Engineer: What surface does this minibinder cover on its target, integration host factor from Actinomycetota?

The target sequence is: MEVAATADSNSIASSPLPQHLQALERANRVRLARAALKRSIASGEVSVTKVIAECPWQTETMTLSELLRAQPRWGRTRTRKLLASVGLSENKRLDTLTERQRMLLVSQLRPH

The starting binder, 63 residues long, is: QDFTETQSEDVMFALNMLRFLIEHPSKEFAEPLLIYLRTMKEEDDSEFAEKLIDLVEDILKNQ

Computed backbone of the complex, before any changes:
Amino acid sequence: MEVAATADSNSIASSPLPQHLQALERANRVRLARAALKRSIASGEVSVTKVIAECPWQTETMTLSELLRAQPRWGRTRTRKLLASVGLSENKRLDTLTERQRMLLVSQLRPH
Amino acid sequence: QDFTETQSEDVMFALNMLRFLIEHPSKEFAEPLLIYLRTMKEEDDSEFAEKLIDLVEDILKNQ
């Protein structure tokens, strides 16, 4: 009787296909949700200041330039000027902002 | 071509998934990989992603 199952028969979780498929599905979920968020920002349904304050999960890899430029009439020049005014680079990721940087950026984005 | 750090991570991920598809051809894997690459092309206007889409589609045709 072979009561001790070999590690090979119990290593289904280490199979490469399920792991690769899971990684790809996660990556797709993030990219599609990010695209949907950008559309919501462009339509005005979602405020960029709220996104900066909350840093929701779909912004995991977004840069500040990518986020700001999702807004209507925010091109490269306007985005660059805003970020320069707070000492942040265009390639800075949203999830790397300190609380102070986050609050400063939000204050510069508030309408008058 | 020079890539940003984020672009390099996405490029490496896409190449890793393509290598896996080549080693283990499967429609089940190729279809979500096409979704990933088409979304990348749309976001980055990427000639790299466009070329990989062509390769994956060729693999699917030979299944």
């Amino acid at each position: 009787m072979e009561v001790a199952a070999t590690a090979d028969s119990n290593s289904i979780a280490s199979s490469p296909l399920p792991q690769h498929l899971q990684a790809l599905e996660r990556a797709n979920r993030v990219r599609l949700a990010r695209a949907a968020l950008k559309r919501s920002i462009a339509s005005g349904e979602v405020s960029v200041t709220k996104v900066i304050a909350e840093c929701p999960w779909q912004t995991e890899t977004m840069t500040l330039s990518e986020l700001l430029r999702a807004q209507p009439r925010w091109g490269r020049t306007r985005t660059r000027k805003l970020l320069a005014s707070v000492g942040l680079s265009e390639n800075k990721r949203l999830d790397t902002l300190t609380e102070r940087q986050r609050m400063l950026l939000v204050s510069q984005l508030r309408p008058h | 071509q020079d890539f940003t750090e984020t672009q390099s991570e996405d490029v490496m991920f896409a190449l890793n998934m393509l290598r896996f598809l080549i080693e283990h051809p499967s429609k089940e894997f190729a279809e979500p990989l096409l979704i990933y690459l088409r979304t990348m092309k749309e976001e980055d206007d990427s000639e790299f992603a466009e070329k990989l889409i062509d390769l994956v589609e060729d693999i699917l045709k030979n299944q």

Analyst: It mostly covers a helical face with two kinds of chemistry. At one end, target Pro16, Leu17, His20, Leu21, Ala23, Leu24 and Ala27 form a largely nonpolar patch. Past Asn28, the surface turns basic at Arg31, Arg34 and Lys38, with acidic Glu66 nearby. The binder lays its first two helices along this face. All structures and outcomes here are computed, and none has been confirmed by experiment. Each step is compared with the reference, meaning the best design so far.

Engineer: What happens on changing binder threonine 39 to aspartate and leucine 55 to isoleucine?

Analyst: Predicted affinity is about the same, so the starting design remains the reference. Thr39, on the second helix, rests against target Arg31, and aspartate turns that contact into a salt bridge. Binder Glu43 meanwhile loses its bridges to target Arg31 and Arg34, so gain and loss may cancel. Position 55, on the third helix, has no lasting target contact either way.

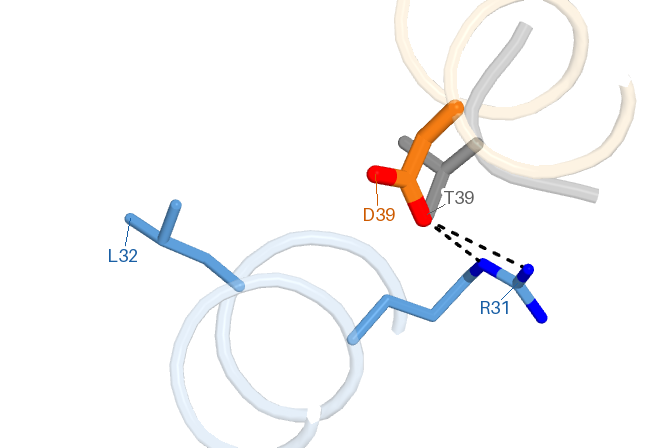
Threonine 39 to aspartate near target Arg31 and Leu32, with the old side chain gray, the new one orange and target residues blue. Only one of the repeated predictions is pictured each time, with dashes for its possible hydrogen bonds; the text goes by what most predictions agree on, which may be fewer bonds.

Engineer: How about phenylalanine 29 to tyrosine with threonine 39 to tryptophan?

Analyst: The pair is predicted to destabilize the complex severely. Binder Phe29, on the second helix, sits among target Leu17, His20, Leu21 and Leu24. A hydroxyl may be costly to bury there, or tryptophan may crowd target Arg31. The variant cannot be placed reliably, so both ideas are guesses.

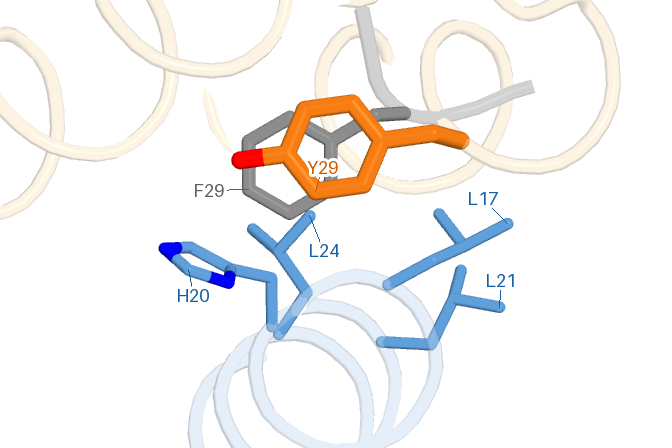
Phenylalanine 29 to tyrosine, with target Leu17, His20, Leu21 and Leu24.

Engineer: And glutamine 7 to glutamate with methionine 17 to threonine, both on the first helix?

Analyst: This variant is predicted to bind more weakly. Binder Met17 reaches target His20, whereas the shorter threonine only grazes target Leu24. Position 7 makes no persistent contact in either form, so lost packing is the likelier cause, though the step doesn't separate the two.

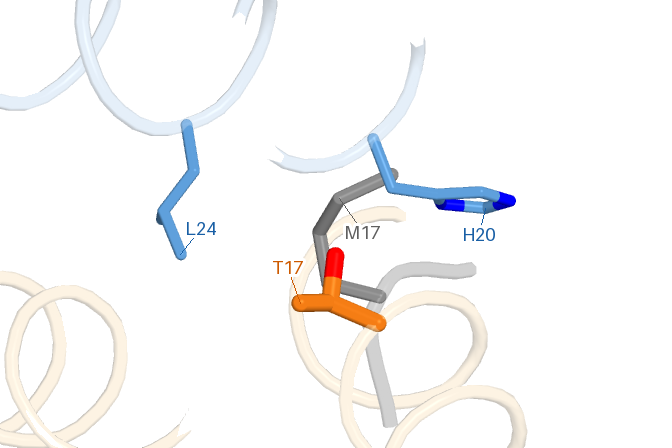
Methionine 17 to threonine, with target His20 and Leu24.

Engineer: What about phenylalanine 20 to tryptophan and glutamate 43 to aspartate?

Analyst: Predicted binding is essentially unchanged, and neither is kept. On the binder's first helix, tryptophan retains the phenylalanine's contacts with target Pro16 and His20 but loses Leu17. On the second, aspartate still pairs with target Arg31 and trades Arg34 for Lys38. Each substitution preserves its chemical class, which may explain the tolerance.

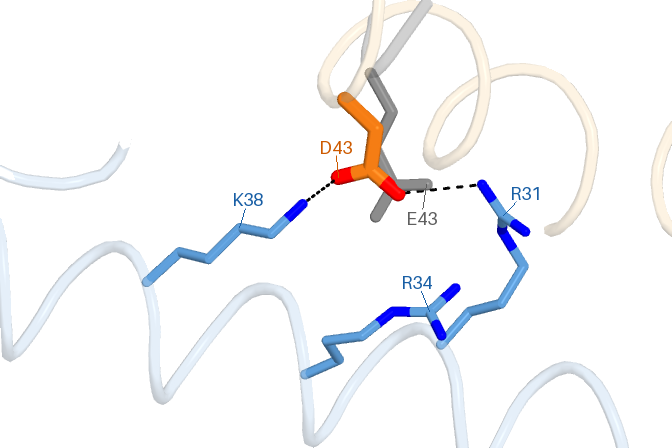
Glutamate 43 to aspartate, with target Arg31, Arg34 and Lys38.

Engineer: What does tyrosine 36 to phenylalanine do alone?

Analyst: It leaves predicted affinity about level, and the reference stands. Both rings, projecting from the second helix, lie against target Leu24, Ala27 and Arg31. Packing against target Asn28 goes, but the backbone hydrogen bond to it survives. The hydroxyl seems to add little in this design.

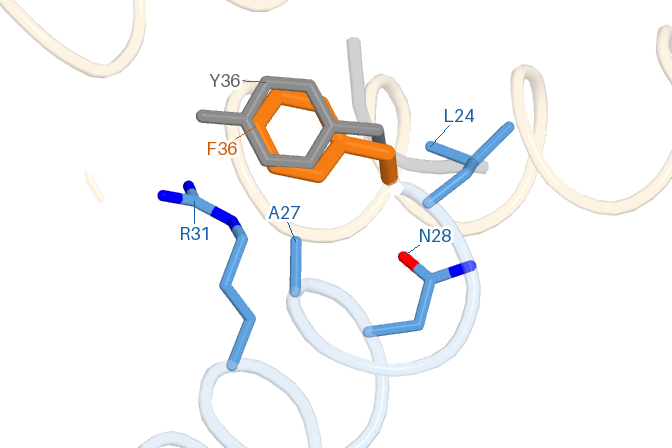
Tyrosine 36 to phenylalanine, with target Leu24, Ala27, Asn28 and Arg31.

Engineer: How about threonine 6 to arginine with methionine 40 to tryptophan?

Analyst: Together they are predicted to stabilize the complex, and this becomes the reference. Thr6, on the first helix, only brushes target Thr61 and Arg93. Arginine lies along target Arg34 and Thr61 and forms a salt bridge with Glu66, which may outweigh its closeness to the target's positive Arg31, Arg34 and Lys38. Binder Trp40 packs against target Arg31, which methionine hardly reaches. Binder Glu43 also gains a bridge to target Lys38, while binder Tyr36 loses its Arg31 contact. This step alone cannot divide the credit.

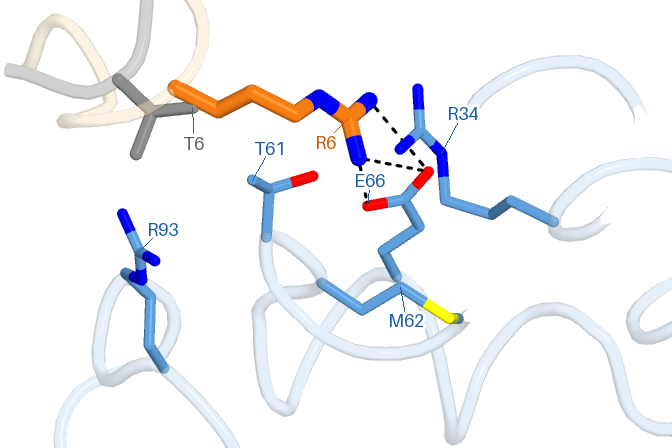
Threonine 6 to arginine, with target Arg34, Thr61, Met62, Glu66 and Arg93.

Engineer: From there, what about arginine 6 to tyrosine and isoleucine 35 to threonine?

Analyst: Predicted affinity decreases. Binder Tyr6 finds no lasting contact, giving up the arginine's packing and its bridge to target Glu66. Position 35, on the second helix, touches target Asn28 with either side chain, so I suspect position 6.

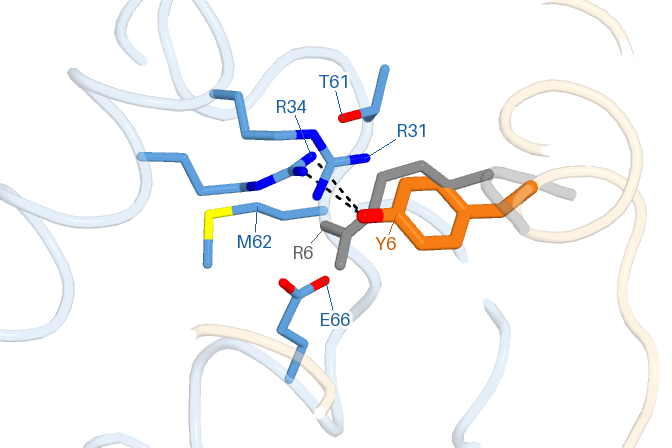
Arginine 6 to tyrosine, with target Arg31, Arg34, Thr61, Met62 and Glu66.

Engineer: And proline 32 to valine?

Analyst: The complex is predicted to be about as stable as before, so proline stays. Valine keeps this second-helix position's packing against target Leu24 and its backbone hydrogen bond to Asn28, and also reaches Leu21. Binder Arg6 gains a hydrogen bond to the backbone of target Thr61. These extra contacts bring no evident benefit.

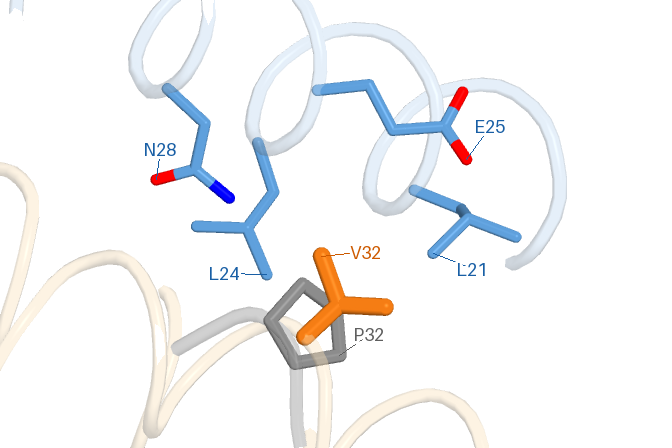
Proline 32 to valine, with target Leu21, Leu24, Glu25 and Asn28.

Engineer: What comes of aspartate 10 to methionine?

Analyst: Predicted affinity decreases sharply. Asp10, on the first helix, forms a salt bridge with target Arg31. Methionine still touches that arginine but cannot balance its charge. Since this is a lone substitution, it is good evidence that the site favors an acid over nonpolar contact.

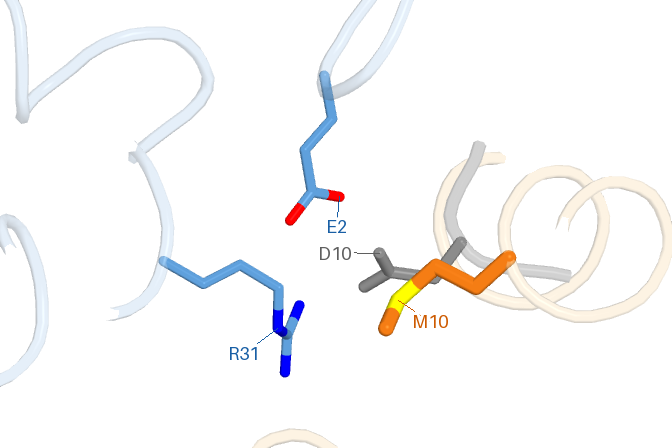
Aspartate 10 to methionine, with target Glu2 and Arg31.

Engineer: What about arginine 6 to tryptophan?

Analyst: The binder is predicted to bind more weakly. Tryptophan keeps none of the arginine's contacts with target Arg34, Thr61 and Glu66. This isolates position 6 and suggests that bulk is no substitute for a long, flexible side chain with a positive tip.

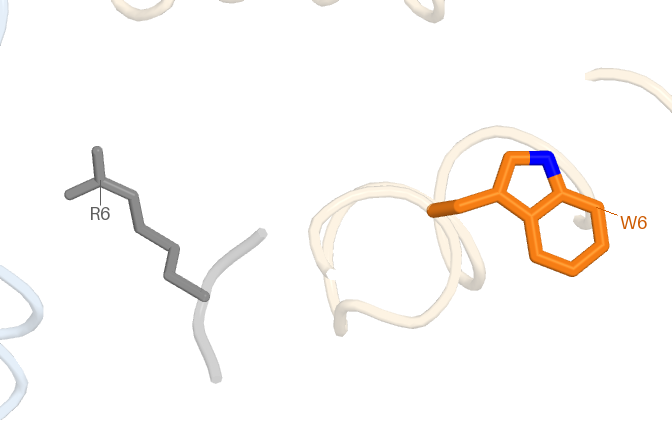
Arginine 6 to tryptophan, with the old binder laid onto the new pose and no target residue near enough to draw.

Engineer: How do arginine 6 to aspartate and phenylalanine 20 to tyrosine fare?

Analyst: They are predicted to destabilize the complex greatly. Binder Asp6 pairs with target Arg93 and abandons the site around Glu66. Binder Tyr20 keeps the contacts with target Pro16, Leu17 and His20 and adds a hydrogen bond to the Leu17 backbone. The new polar contacts apparently fail to repay the loss of arginine, or the hydroxyl carries a cost of its own.

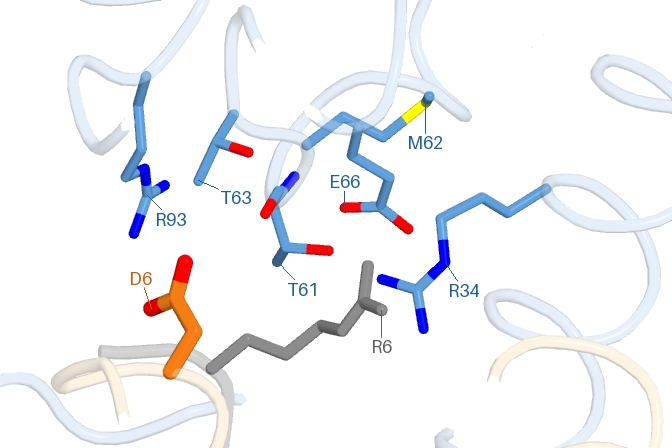
Arginine 6 to aspartate, with target Arg34, Thr61, Met62, Thr63, Glu66 and Arg93.

Engineer: And arginine 6 to tyrosine with glutamate 9 to aspartate?

Analyst: Weaker binding is predicted. Tyrosine again fails to engage the target. Binder Glu9, also on the first helix, has a salt bridge to target Arg93 that aspartate loses, perhaps because it is one carbon shorter. Either loss could contribute.

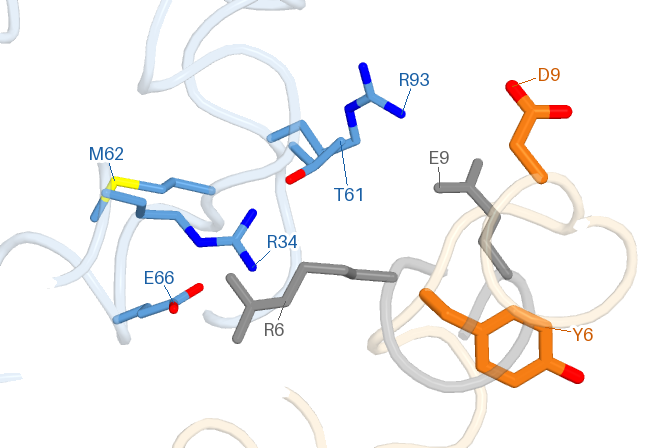
Arginine 6 to tyrosine and glutamate 9 to aspartate, with target Arg34, Thr61, Met62, Glu66 and Arg93.

Engineer: What does tyrosine 36 to phenylalanine do now that the reference carries Arg6 and Trp40?

Analyst: Here predicted affinity increases, and Phe36 joins the reference. Both rings contact target Leu24 and Ala27, with the same backbone hydrogen bond to Asn28, so the contacts don't explain the gain. The same substitution is neutral in the starting design, which suggests that its effect depends on the surrounding residues.

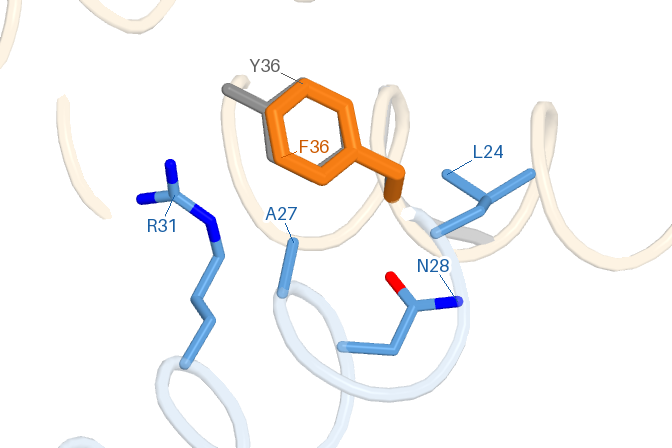
Tyrosine 36 to phenylalanine, beside target Leu24, Ala27, Asn28 and Arg31.

Engineer: How about phenylalanine 36 to glycine with tryptophan 40 to methionine?

Analyst: This variant is predicted to bind more tightly, and both substitutions carry forward. Binder Gly36 gives up the ring's packing and only skims target Asn28 and Arg31, while binder Met40 scarcely reaches Arg31. Elsewhere, binder Asp10 gains a salt bridge to target Arg34, and binder Ile35 and Thr39 settle against target Leu32. Ile35 leaves target Asn28, and binder Glu5 loses a bridge to target Arg93. Removing two bulky side chains may let the helices seat differently, but neither substitution can be credited alone.

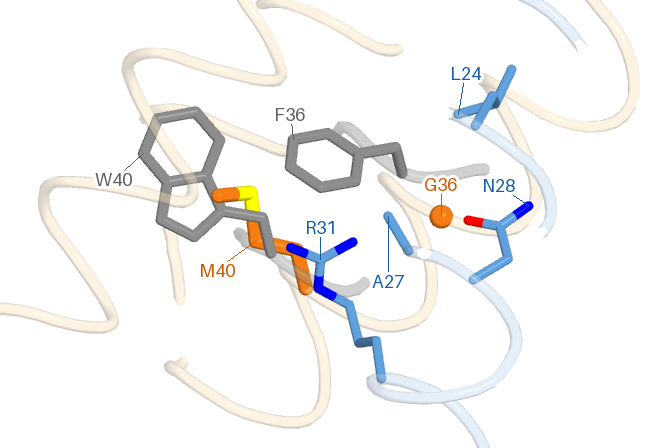
Phenylalanine 36 to glycine and tryptophan 40 to methionine, with target Leu24, Ala27, Asn28 and Arg31.

Engineer: What about arginine 6 to lysine and threonine 39 to tyrosine?

Analyst: Predicted affinity decreases steeply, and no dependable binding arrangement emerges. Lysine keeps the charge but may not reproduce arginine's fit at target Glu66. Binder Thr39 lies against target Arg31 and Leu32, where a ring may not fit. Tryptophan at 39 accompanies a similar result, though neither aromatic is tested alone.

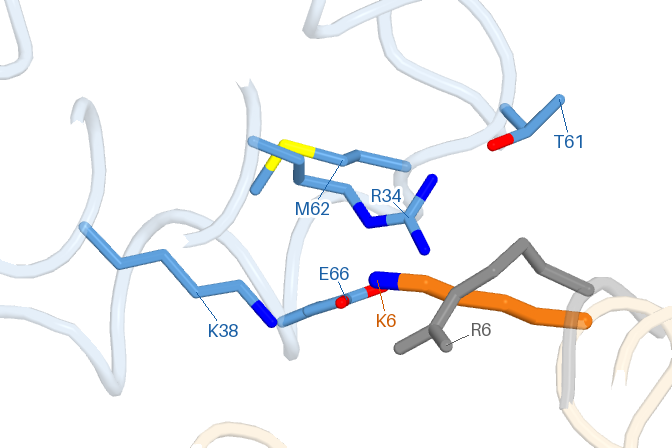
Arginine 6 to lysine, with the variant laid onto the reference pose beside target Arg34, Lys38, Thr61, Met62 and Glu66.

Engineer: And leucine 33 to lysine?

Analyst: It is predicted to destabilize the complex severely. Leu33, on the second helix, meets target Leu24 in the nonpolar patch. Lysine would probably bury an unpaired charge there, although the variant's placement is too uncertain to show its contacts.

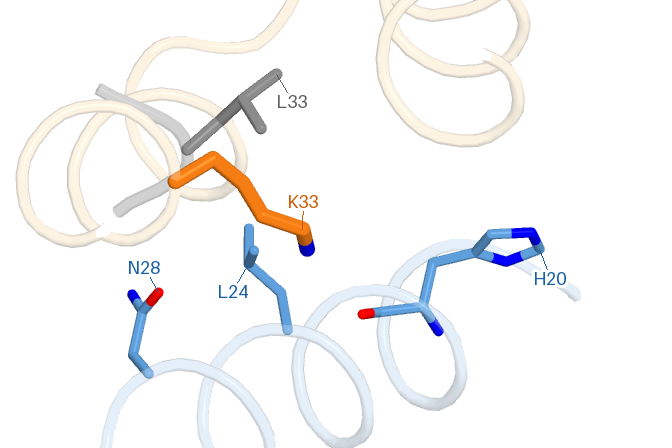
Leucine 33 to lysine, with the variant laid onto the reference pose beside target His20, Leu24 and Asn28.

Engineer: What happens with arginine 6 to alanine and phenylalanine 20 to isoleucine?

Analyst: The design is predicted to bind far more weakly, with no trustworthy position on the target. Alanine cannot bridge to target Glu66, and branched isoleucine may not cover target Pro16, Leu17 and His20 as a flat ring does. The pair plausibly loosens both ends of the interface at once.

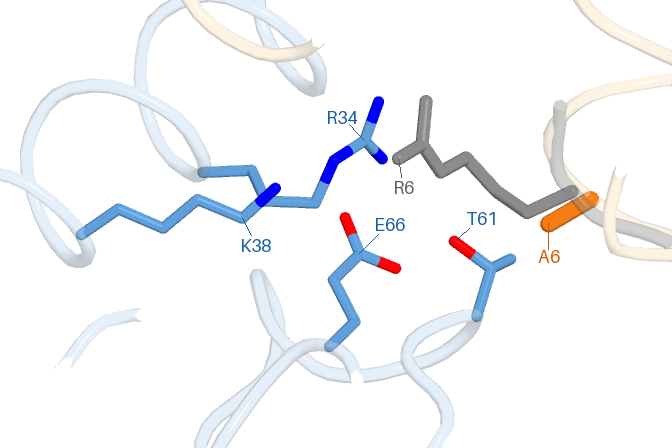
Arginine 6 to alanine, with the variant laid onto the reference pose beside target Arg34, Lys38, Thr61 and Glu66.

Engineer: How about arginine 6 to glutamine with proline 32 to glutamine?

Analyst: A large decrease in affinity is predicted. Binder Gln6 merely grazes target Thr61, with no bridge to Glu66. Binder Gln32 keeps proline's contacts and adds target Leu21, Glu25 and another hydrogen bond to Asn28. However, binder Asp10 loses its bridge to target Arg34, and binder Phe13 loses touch with target Ala23. The local additions seem unable to offset the wider losses.

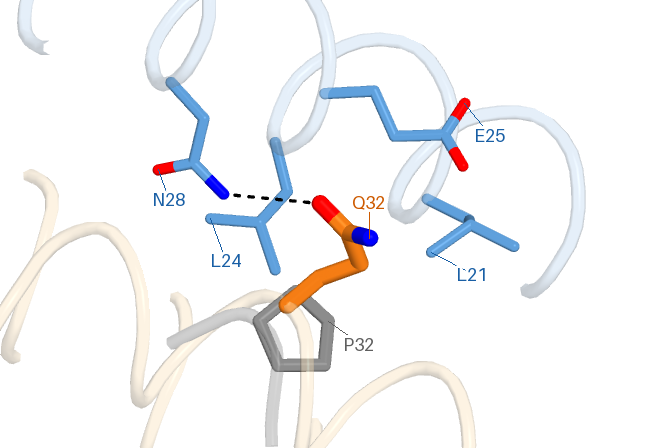
Proline 32 to glutamine, with target Leu21, Leu24, Glu25 and Asn28.

Engineer: And glutamine 7 to glutamate with phenylalanine 20 to leucine?

Analyst: This pair is predicted to bind much more weakly. Binder Leu20 keeps target His20 but loses Pro16 and Leu17. Binder Met17 also slips off target His20, and binder Asp10 loses target Arg34. Position 7 still has no lasting contact, which points to the missing ring, although Glu7 appears in two weaker variants and cannot be excluded.

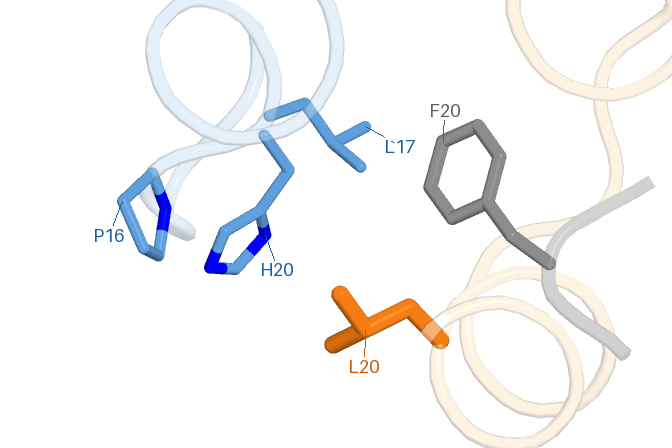
Phenylalanine 20 to leucine, with target Pro16, Leu17 and His20.

Engineer: Which design comes out best overall?

Analyst: It is the reference carrying threonine 6 to arginine and tyrosine 36 to glycine, with position 40 back at its original methionine. It is predicted to bind far more tightly than the starting design, and its interface is modelled with confidence.

Its sequence is: QDFTERQSEDVMFALNMLRFLIEHPSKEFAEPLLIGLRTMKEEDDSEFAEKLIDLVEDILKNQ

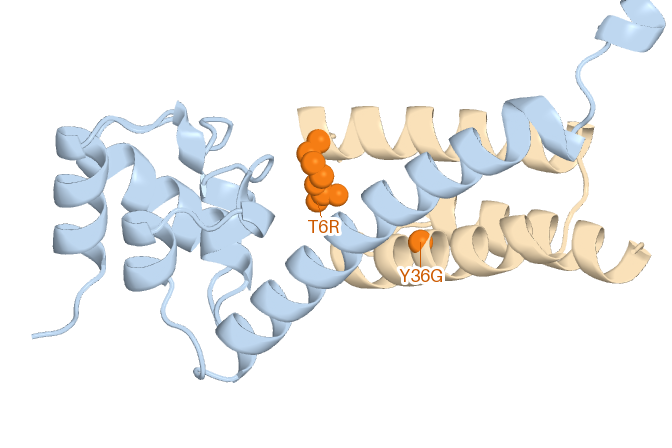
The whole final complex, with the target pale blue, the binder pale orange and the side chains that differ from the start as orange spheres.

Engineer: So what does this target want from a binder?

Analyst: The predictions favor nonpolar cover over the patch from target Pro16 to Ala27, supplied by binder Phe13, Met17, Phe20, Phe29, Pro32 and Leu33. Position 20 appears to suit phenylalanine or tryptophan, and 32 accepts proline or valine. At the charged end, they favor acids at binder 10 and 43 facing target Arg31, Arg34 and Lys38, and arginine at binder 6 reaching target Glu66. Binder Asp2 and Glu42 add bridges to target Arg76 and Arg39, though no step tests them. Binder positions 36 and 40 need no rings, as glycine and methionine together do better, with Ile35 and Thr39 resting on target Leu32.

The clearest things to avoid in the binder are a nonpolar replacement for Asp10, a positive charge at 33 and an aromatic in place of Arg6. Paired substitutions also caution against aromatics at 39, tyrosine at 20 or 29, aliphatic side chains at 20 and a short polar one at 17. Overall, the predictions favor keeping both the nonpolar cover and the charge pairs intact over simply adding contacts.